Researcher: The target is a helicase C-terminal domain-containing protein from Clostridium, possibly just one domain of it, and the design is a 66-residue minibinder.

Target sequence: MIEPRTILTRLDINKCIPFVVYDYLKWSITTGRKIMIFVPKEKNIKKISSYIKEYLNNLLENKLYLYDKSDEKSISKFLNSGNAVLITDSFESFMPNMKNTDIMVYFADNSKFTYKKFVYLCGSVVRGEKDLKGEVIFLANRETEDMEKAKNITRNFNKEAWNMGLLSV

Starting design: LNFGKKHNLTDEHVKAFVDHFRPLMKGKSDERISAFEQLLKTEAKKAPMSLQDMFEELKEFPAKNQ

In silico complex, binder last:
């Protein structure tokens, strides 16, 4: 299970995305990876996609997918792509095992993100013999109890699995 | 870490997995959780499984019962 990495930075929906997000998206696309960005609200999808398009338009042309409840095509296109960005506020329909994909939880300190949702996201990133790079990133202004609980659950699972001989590097 | 490596999982491995994630299943009866544990034990006897395979089954369990 992926141990999530927390990036604490100033997040203001009415300004711009942090530079660290911009760099991560550029790295993901240029190295042939996919990234799924979870946001707490539908309006965040539109706002964040607008910032991403402004800064990464030439790089992301035809590779940025937005999912709401009415756009099942965007999920299928994302899953079948070699490199792409998906932004979504939907969790329950989105827990597939995702190969060659990183997860970013944008506003991970929002109350809509519970430790159970975090654990399900951490278990959805596939790491196998051909892809040992999958990450889960919590992007937040501050750390929360739910974020810390999810980290503890994932860390303890990995410790037990390692002690049983069920993990390798 | 490689979570996709297949193992001949024992009943003890399956029990440890279920016990670890029991907090995620607290809204379910003990009978339902025991049925899930038995499902995993049965699948593990049919073929080698990974930790990723077991977690995939766990994801299906809450979604079907909510």
């Amino acid at each position: 299970m992926i141990e999530p990495r927390t990036i604490l930075t100033r997040l203001d929906i009415n300004k711009c995305i942090p530079f660290v997000v911009y760099d991560y998206l550029k790295w993901s696309i240029t190295t042939g990876r996919k990234i799924m960005i979870f946001v707490p609200k539908e309006k965040n999808i539109k706002k964040i996609s607008s910032y991403i398009k402004e800064y990464l338009n030439n790089l992301l042309e035809n590779k940025l997918y937005l999912y709401d409840k009415s756009d099942e095509k965007s999920i299928s296109k994302f899953l079948n792509s070699g490199n792409a960005v998906l932004i979504t506020d939907s969790f329950e329909s989105f827990m597939p095992n995702m190969k060659n994909t990183d997860i970013m939880v944008y506003f991970a300190d929002n109350s809509k993100f519970t430790y159970k949702k975090f654990v399900y996201l951490c278990g959805s990133v596939v790491r196998g013999e051909k892809d040992l790079k999958g990450e889960v990133i919590f992007l937040a202004n501050r750390e929360t109890e739910d974020m810390e609980k999810a980290k503890n659950i994932t860390r303890n699972f990995n410790k037990e699995a390692w002690n049983m001989g069920l993990l390798s590097v | 870490l490689n979570f996709g490596k297949k193992h001949n999982l024992t009943d003890e491995h399956v029990k440890a997995f279920v016990d670890h994630f029991r907090p995620l299943m607290k809204g379910k009866s003990d009978e339902r959780i025991s049925a899930f544990e038995q499902l995993l034990k049965t699948e593990a006897k049919k073929a080698p499984m990974s930790l990723q395979d077991m977690f995939e089954e766990l994801k299906e369990f809450p979604a079907k019962n909510q």

How does the design sit?

Modeller: All structures and binding effects here come from computer prediction, with no laboratory measurement behind them. The binder's helix 1 lies along target Ile153, Phe157 and Met164, its helix 3 meets target Val119, Tyr120 and Gly123, and its N-terminal loop reaches target Arg127 and Leu166.

Researcher: What happens with Leu1Gln and Pro23Glu in the binder?

Modeller: Predicted affinity decreases sharply. Leu1, in the loop, rests against target Asn158 and Trp162, while Pro23 in helix 1 only grazes target Tyr115 and Lys116. Both become polar, but the variant cannot be placed reliably, so the cause is unclear.

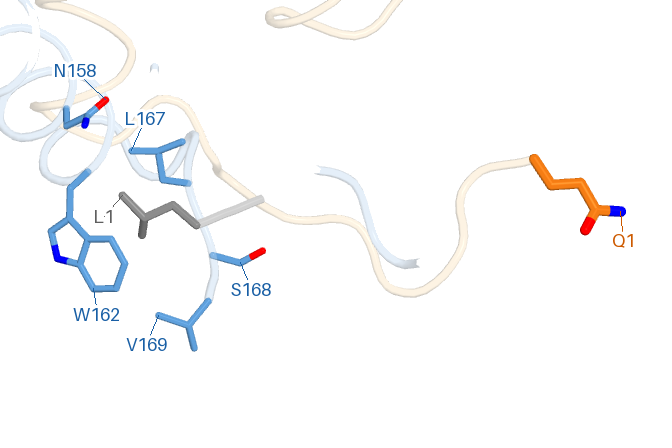
Leu1Gln overlaid on the earlier pose near target Asn158 and Trp162, with the old side chain gray, the new one orange and target residues blue. These views use one predicted model apiece and draw its polar contacts as dashes; the discussion ignores those that don't recur across predictions.

Researcher: And Phe3Met with His7Lys?

Modeller: This is a much poorer predicted binder, with no dependable pose. In the baseline's loop, Phe3 nestles among target Met1, Ile2, Arg127, Asn158 and Leu167, and His7 hydrogen-bonds to the target's Leu166 backbone. Losing either ring could matter.

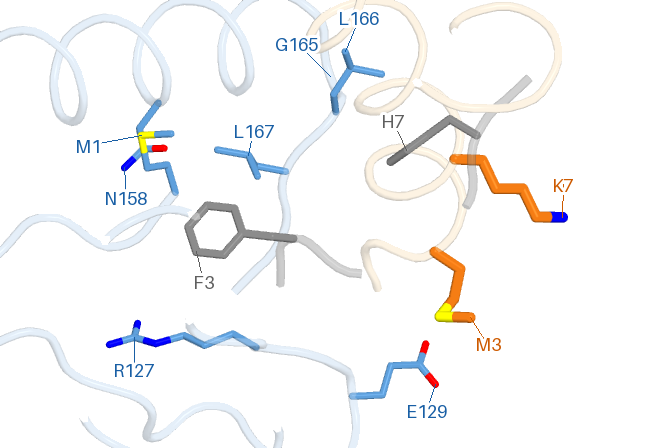
Phe3Met and His7Lys overlaid on the earlier pose near target Met1, Arg127 and Leu166.

Researcher: What about Phe21Leu and Leu51Thr?

Modeller: The modelled interface deteriorates badly, leaving the pose uncertain. Phe21 in helix 1 touches target Met1, Val119 and Phe157; Leu51 in helix 3 touches target Phe157, Leu166 and Leu167. Shrinking both plausibly leaves this hydrophobic surface underfilled.

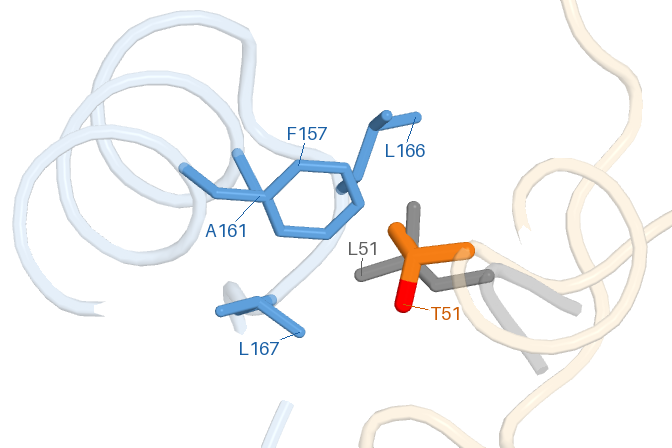
Leu51Thr beside target Phe157, Leu166 and Leu167.

Researcher: How do Phe55Lys and Leu58Ile fare?

Modeller: The variant is far inferior by the score and finds no convincing placement. In helix 3, Phe55 covers target Met1, Val119, Tyr120 and Gly123, whereas Leu58 just brushes Tyr120. Burying a charge there is the likelier problem, though the two substitutions are not separated.

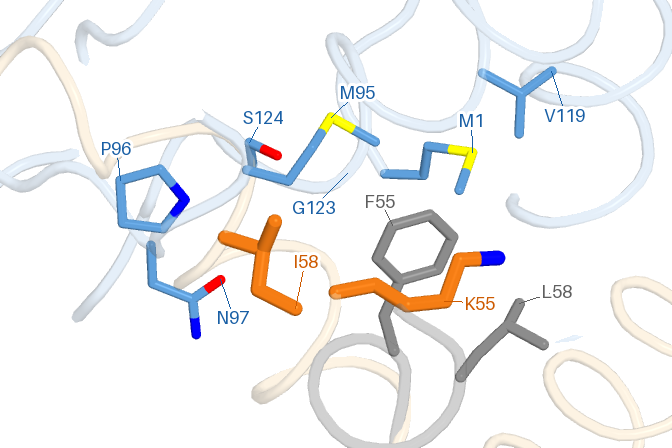
Phe55Lys and Leu58Ile overlaid on the earlier pose near target Met1, Val119 and Gly123.

Researcher: Suppose we take Leu1Met and Phe21Trp.

Modeller: That variant is predicted to bind much more weakly. Tryptophan may be too bulky for Phe21's place between target Val119 and Phe157, but Leu1's packing could also be disturbed, and there is no trustworthy pose to tell.

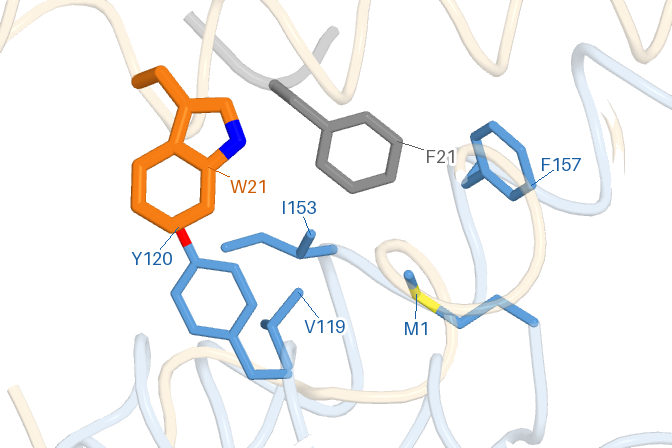
Phe21Trp overlaid on the earlier pose near target Met1, Val119 and Phe157.

Researcher: What do Leu1Asn and Glu60Ala do?

Modeller: Predicted affinity increases, and this becomes the baseline. Asn1 trades packing on target Asn158 and Trp162 for a hydrogen bond to the target's Met1 backbone. The loop loses backbone bonds to target Arg127 and Ser168, while binder Phe3 gains target Phe157 and binder Phe21 gains target Ile153. That repacking may help. Position 60 in helix 3 has no lasting target contact, though alanine could steady the helix.

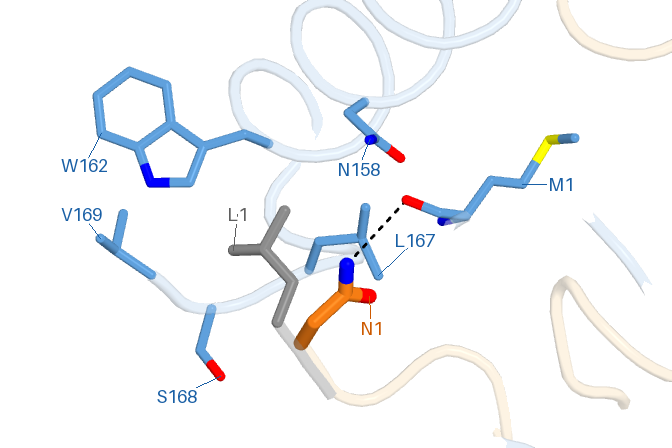
Leu1Asn near target Met1, Asn158 and Trp162.

Researcher: What about His20Phe and Pro62Val?

Modeller: The modelled interface improves, so both carry forward. His20 in helix 1 lies on target Ile153, Asn156 and Phe157 and hydrogen-bonds to the Ile153 backbone. Phe20 gives up that bond, keeps the packing and adds target Glu160, suggesting that a nonpolar ring suits this patch. Position 62 makes no stable contact either way, but removing proline could benefit helix 3.

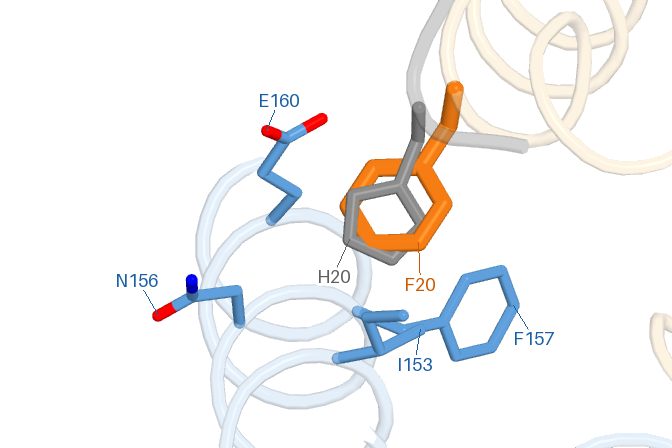
His20Phe against target Ile153, Asn156, Phe157 and Glu160.

Researcher: And Phe55Tyr with Lys59Arg?

Modeller: Conservative as they look, they give a far poorer predicted binder. Tyr55 hydrogen-bonds to the target's Tyr120 backbone but no longer packs against Val119 or Tyr120. Also in helix 3, Arg59 turns to target Met95, abandoning lysine's packing on target Phe94 and Tyr120 and its bond to Ser124. The new bonds apparently cannot repay those losses.

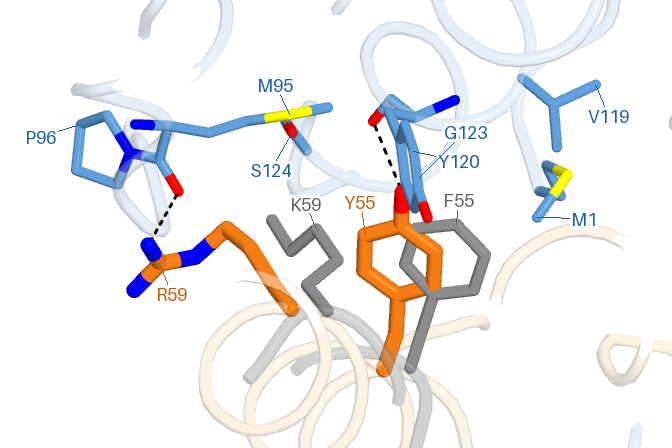
Phe55Tyr and Lys59Arg near target Met95, Val119, Tyr120 and Ser124.

Researcher: How about His7Leu and Leu24Phe?

Modeller: This variant is predicted to bind more tightly and takes over as baseline. Leu24 in helix 1 is by now touching only target Lys116, whereas Phe24 spans Tyr115, Lys116, Val119, Tyr120 and Ile153. Leu7 stays against target Leu166, without histidine's hydrogen bond. The larger ring filling a mostly hydrophobic hollow seems the likelier source of the gain.

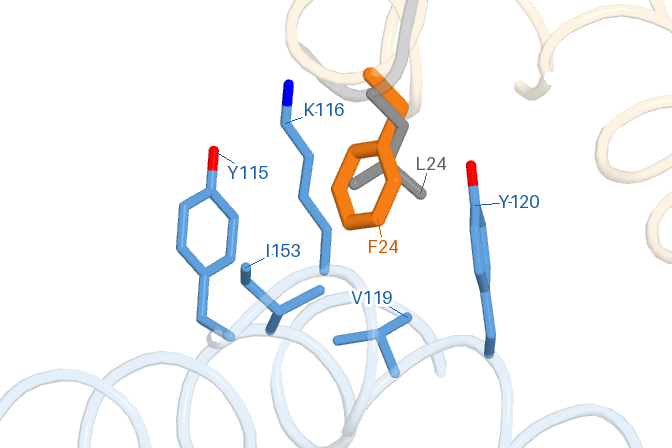
Leu24Phe among target Tyr115, Lys116, Val119, Tyr120 and Ile153.

Researcher: What comes of Phe20Leu and Glu56Phe?

Modeller: Predicted affinity decreases steeply. Leu20 keeps target Phe157 but loses Ile153, Asn156 and Glu160. In helix 3, Phe56 simply rests on target Pro96, as glutamate does. I infer that hydrophobicity alone is insufficient at position 20.

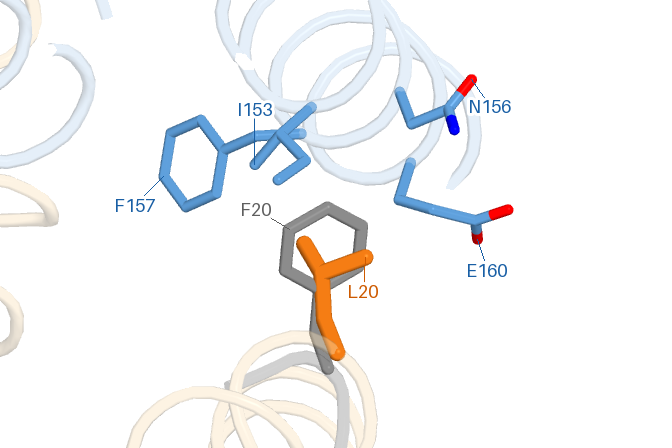
Phe20Leu beside target Ile153, Asn156, Phe157 and Glu160.

Researcher: And Asn2Leu with Glu56Arg?

Modeller: The pair is inferior by the score. Asn2 in the loop hardly reaches target Arg127 and Leu167, while Leu2 settles on target Gly128 and Glu129, an unpromising surface for a greasy side chain. Arg56 still touches target Pro96 despite the reversed charge. The contacts offer no clear explanation.

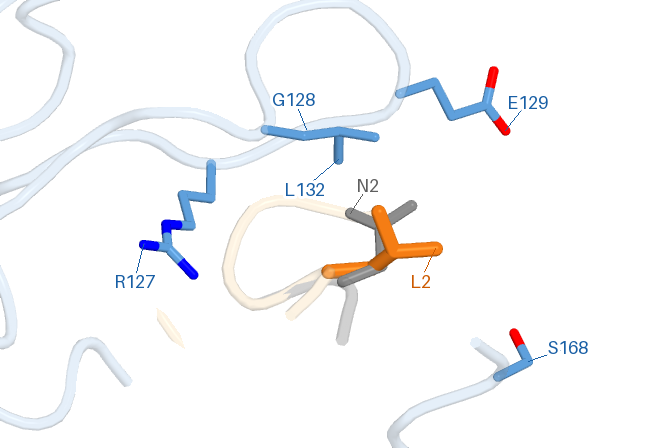
Asn2Leu near target Arg127, Gly128 and Glu129.

Researcher: What about Gln52Val and Glu56Tyr?

Modeller: The modelled interface deteriorates. Gln52 in helix 3 hydrogen-bonds to the target's Gly123 backbone, which valine's side chain cannot do; it leans on target Asn97 and Val126 instead. Tyr56 stays on target Pro96. The missing bond may be responsible, although binder Asp53 gains one to target Asn97.

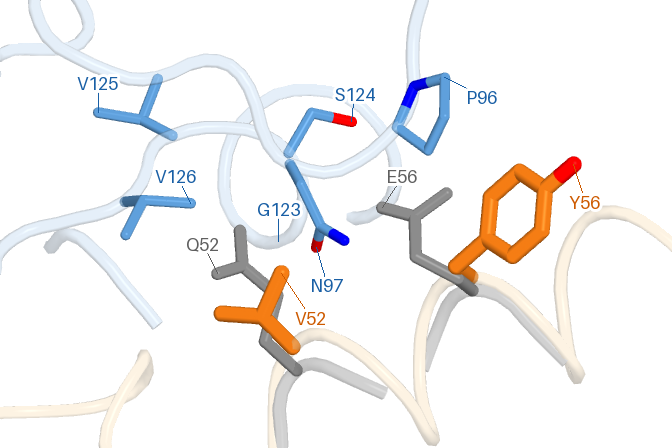
Gln52Val and Glu56Tyr near target Pro96, Asn97, Gly123 and Val126.

Researcher: How do Lys5Val and Phe20Met compare?

Modeller: They make a much poorer predicted binder. Loop position 5 has no persistent target contact before or after. Met20 holds target Phe157 and Glu160 but misses Ile153 and Asn156, so a flexible chain seems a poor stand-in for the flat ring.

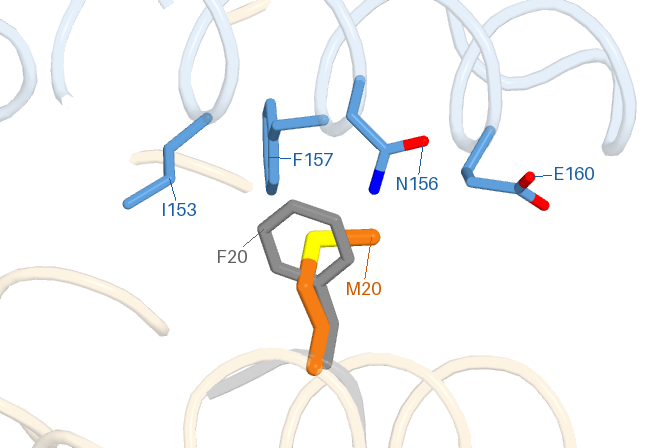
Phe20Met beside target Ile153, Asn156, Phe157 and Glu160.

Researcher: And Phe20Asn with Val62Ala?

Modeller: The result is far inferior by the score. Small, polar Asn20 only skims target Glu160, leaving the rest of the patch uncovered. Position 62 grazes target Tyr120 as either valine or alanine, so the loss probably lies at position 20.

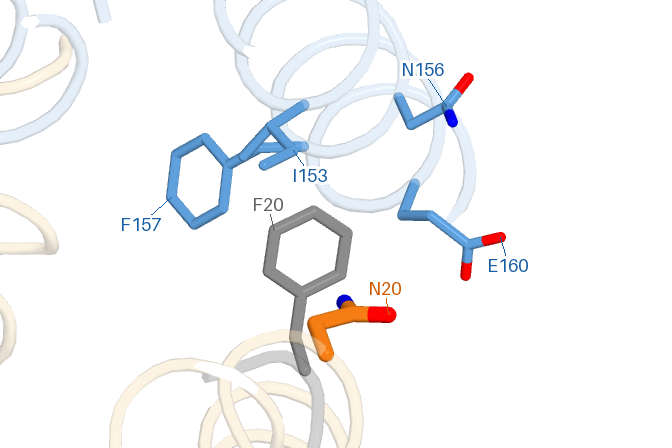
Phe20Asn near target Ile153, Asn156, Phe157 and Glu160.

Researcher: What happens with Phe24Gly and Leu51Gln?

Modeller: Predicted affinity decreases drastically, and no reliable pose emerges. Glycine removes the ring lying against target Val119 and Tyr120 and may loosen helix 1. Glutamine brings a polar group to Leu51's site beside target Phe157, Leu166 and Leu167. Either could be enough.

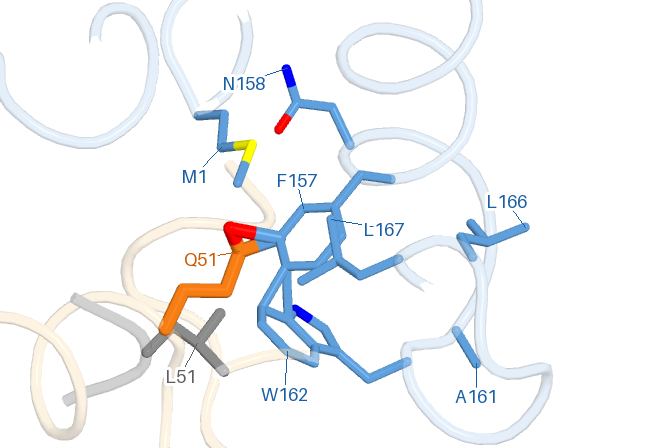
Leu51Gln beside target Phe157, Leu166 and Leu167.

Researcher: What about Asn2Ser and Leu7Lys?

Modeller: Predicted affinity is essentially unchanged, and the baseline stands. Ser2 adds contact with target Leu167 and a hydrogen bond to the Ser168 backbone. Lys7 keeps leucine's packing on target Leu166 and bonds to its backbone. Lysine being tolerated here hints that Phe3Met was the costly partner of His7Lys earlier, although the background differs.

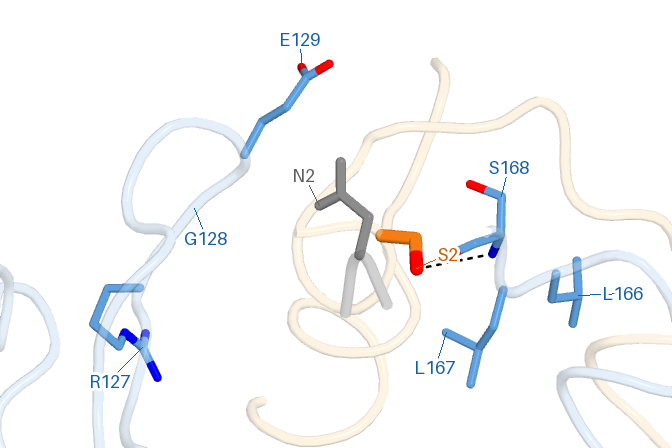
Asn2Ser near target Arg127, Leu167 and Ser168.

Researcher: And Asn1Leu with Phe20His?

Modeller: Restoring these starting residues gives a variant predicted to bind far more weakly. Asn1 has only glancing contacts in this baseline, and Leu1 packs on target Asn158, Trp162 and Leu167. His20, however, keeps just target Asn156 and Phe157, losing Ile153 and Glu160. That fits a preference for phenylalanine, though position 1 may contribute.

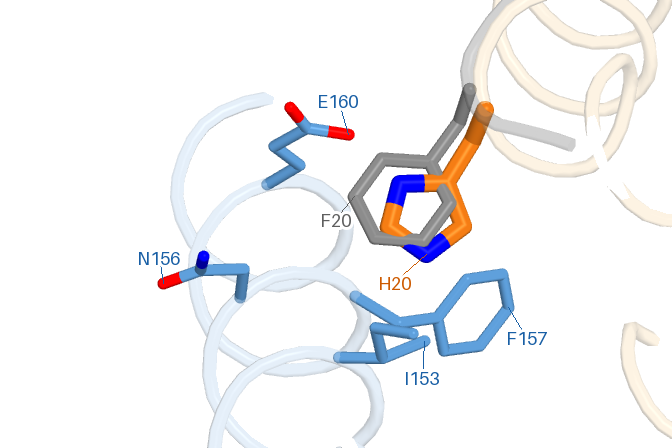
Phe20His beside target Ile153, Asn156, Phe157 and Glu160.

Researcher: Which design is best overall?

Modeller: The one carrying Leu1Asn, His7Leu, His20Phe, Leu24Phe, Glu60Ala and Pro62Val. It is a far better predicted binder than the start, with a confidently modelled interface.

Final design: NNFGKKLNLTDEHVKAFVDFFRPFMKGKSDERISAFEQLLKTEAKKAPMSLQDMFEELKAFVAKNQ

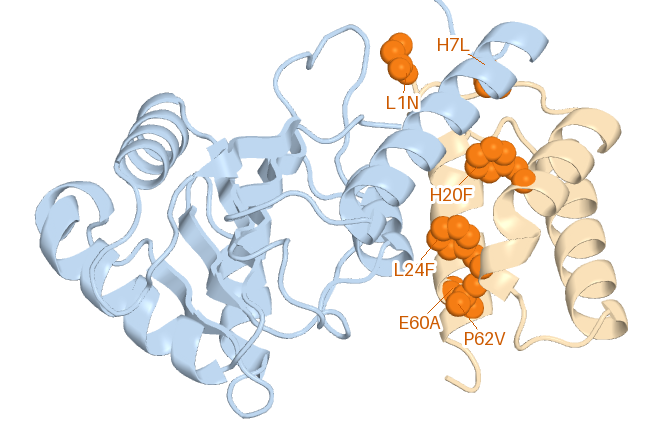
The whole final complex, with the target pale blue, the binder pale orange and side chains that differ from the start as orange spheres.

Researcher: What does this target want from a binder?

Modeller: The predictions favor broad hydrophobic coverage, though the paired substitutions make each position's share an inference. The strongest case is for binder Phe20 over target Ile153 and Phe157, followed by Phe24 against target Tyr115, Val119 and Tyr120. Binder Phe3, Phe21, Leu51 and Phe55 complete the nonpolar core. At the rim, the predictions favor keeping binder Gln52 and Lys59, which hydrogen-bond to target Gly123 and Ser124, and Glu56 beside target Pro96. Binder position 7 appears to accept leucine or lysine against target Leu166.

They disfavor smaller, flexible or polar replacements for the core rings, polar residues at 51, tryptophan at 21, and lysine or tyrosine at 55. A new hydrogen bond appears to be a poor trade when it costs core packing.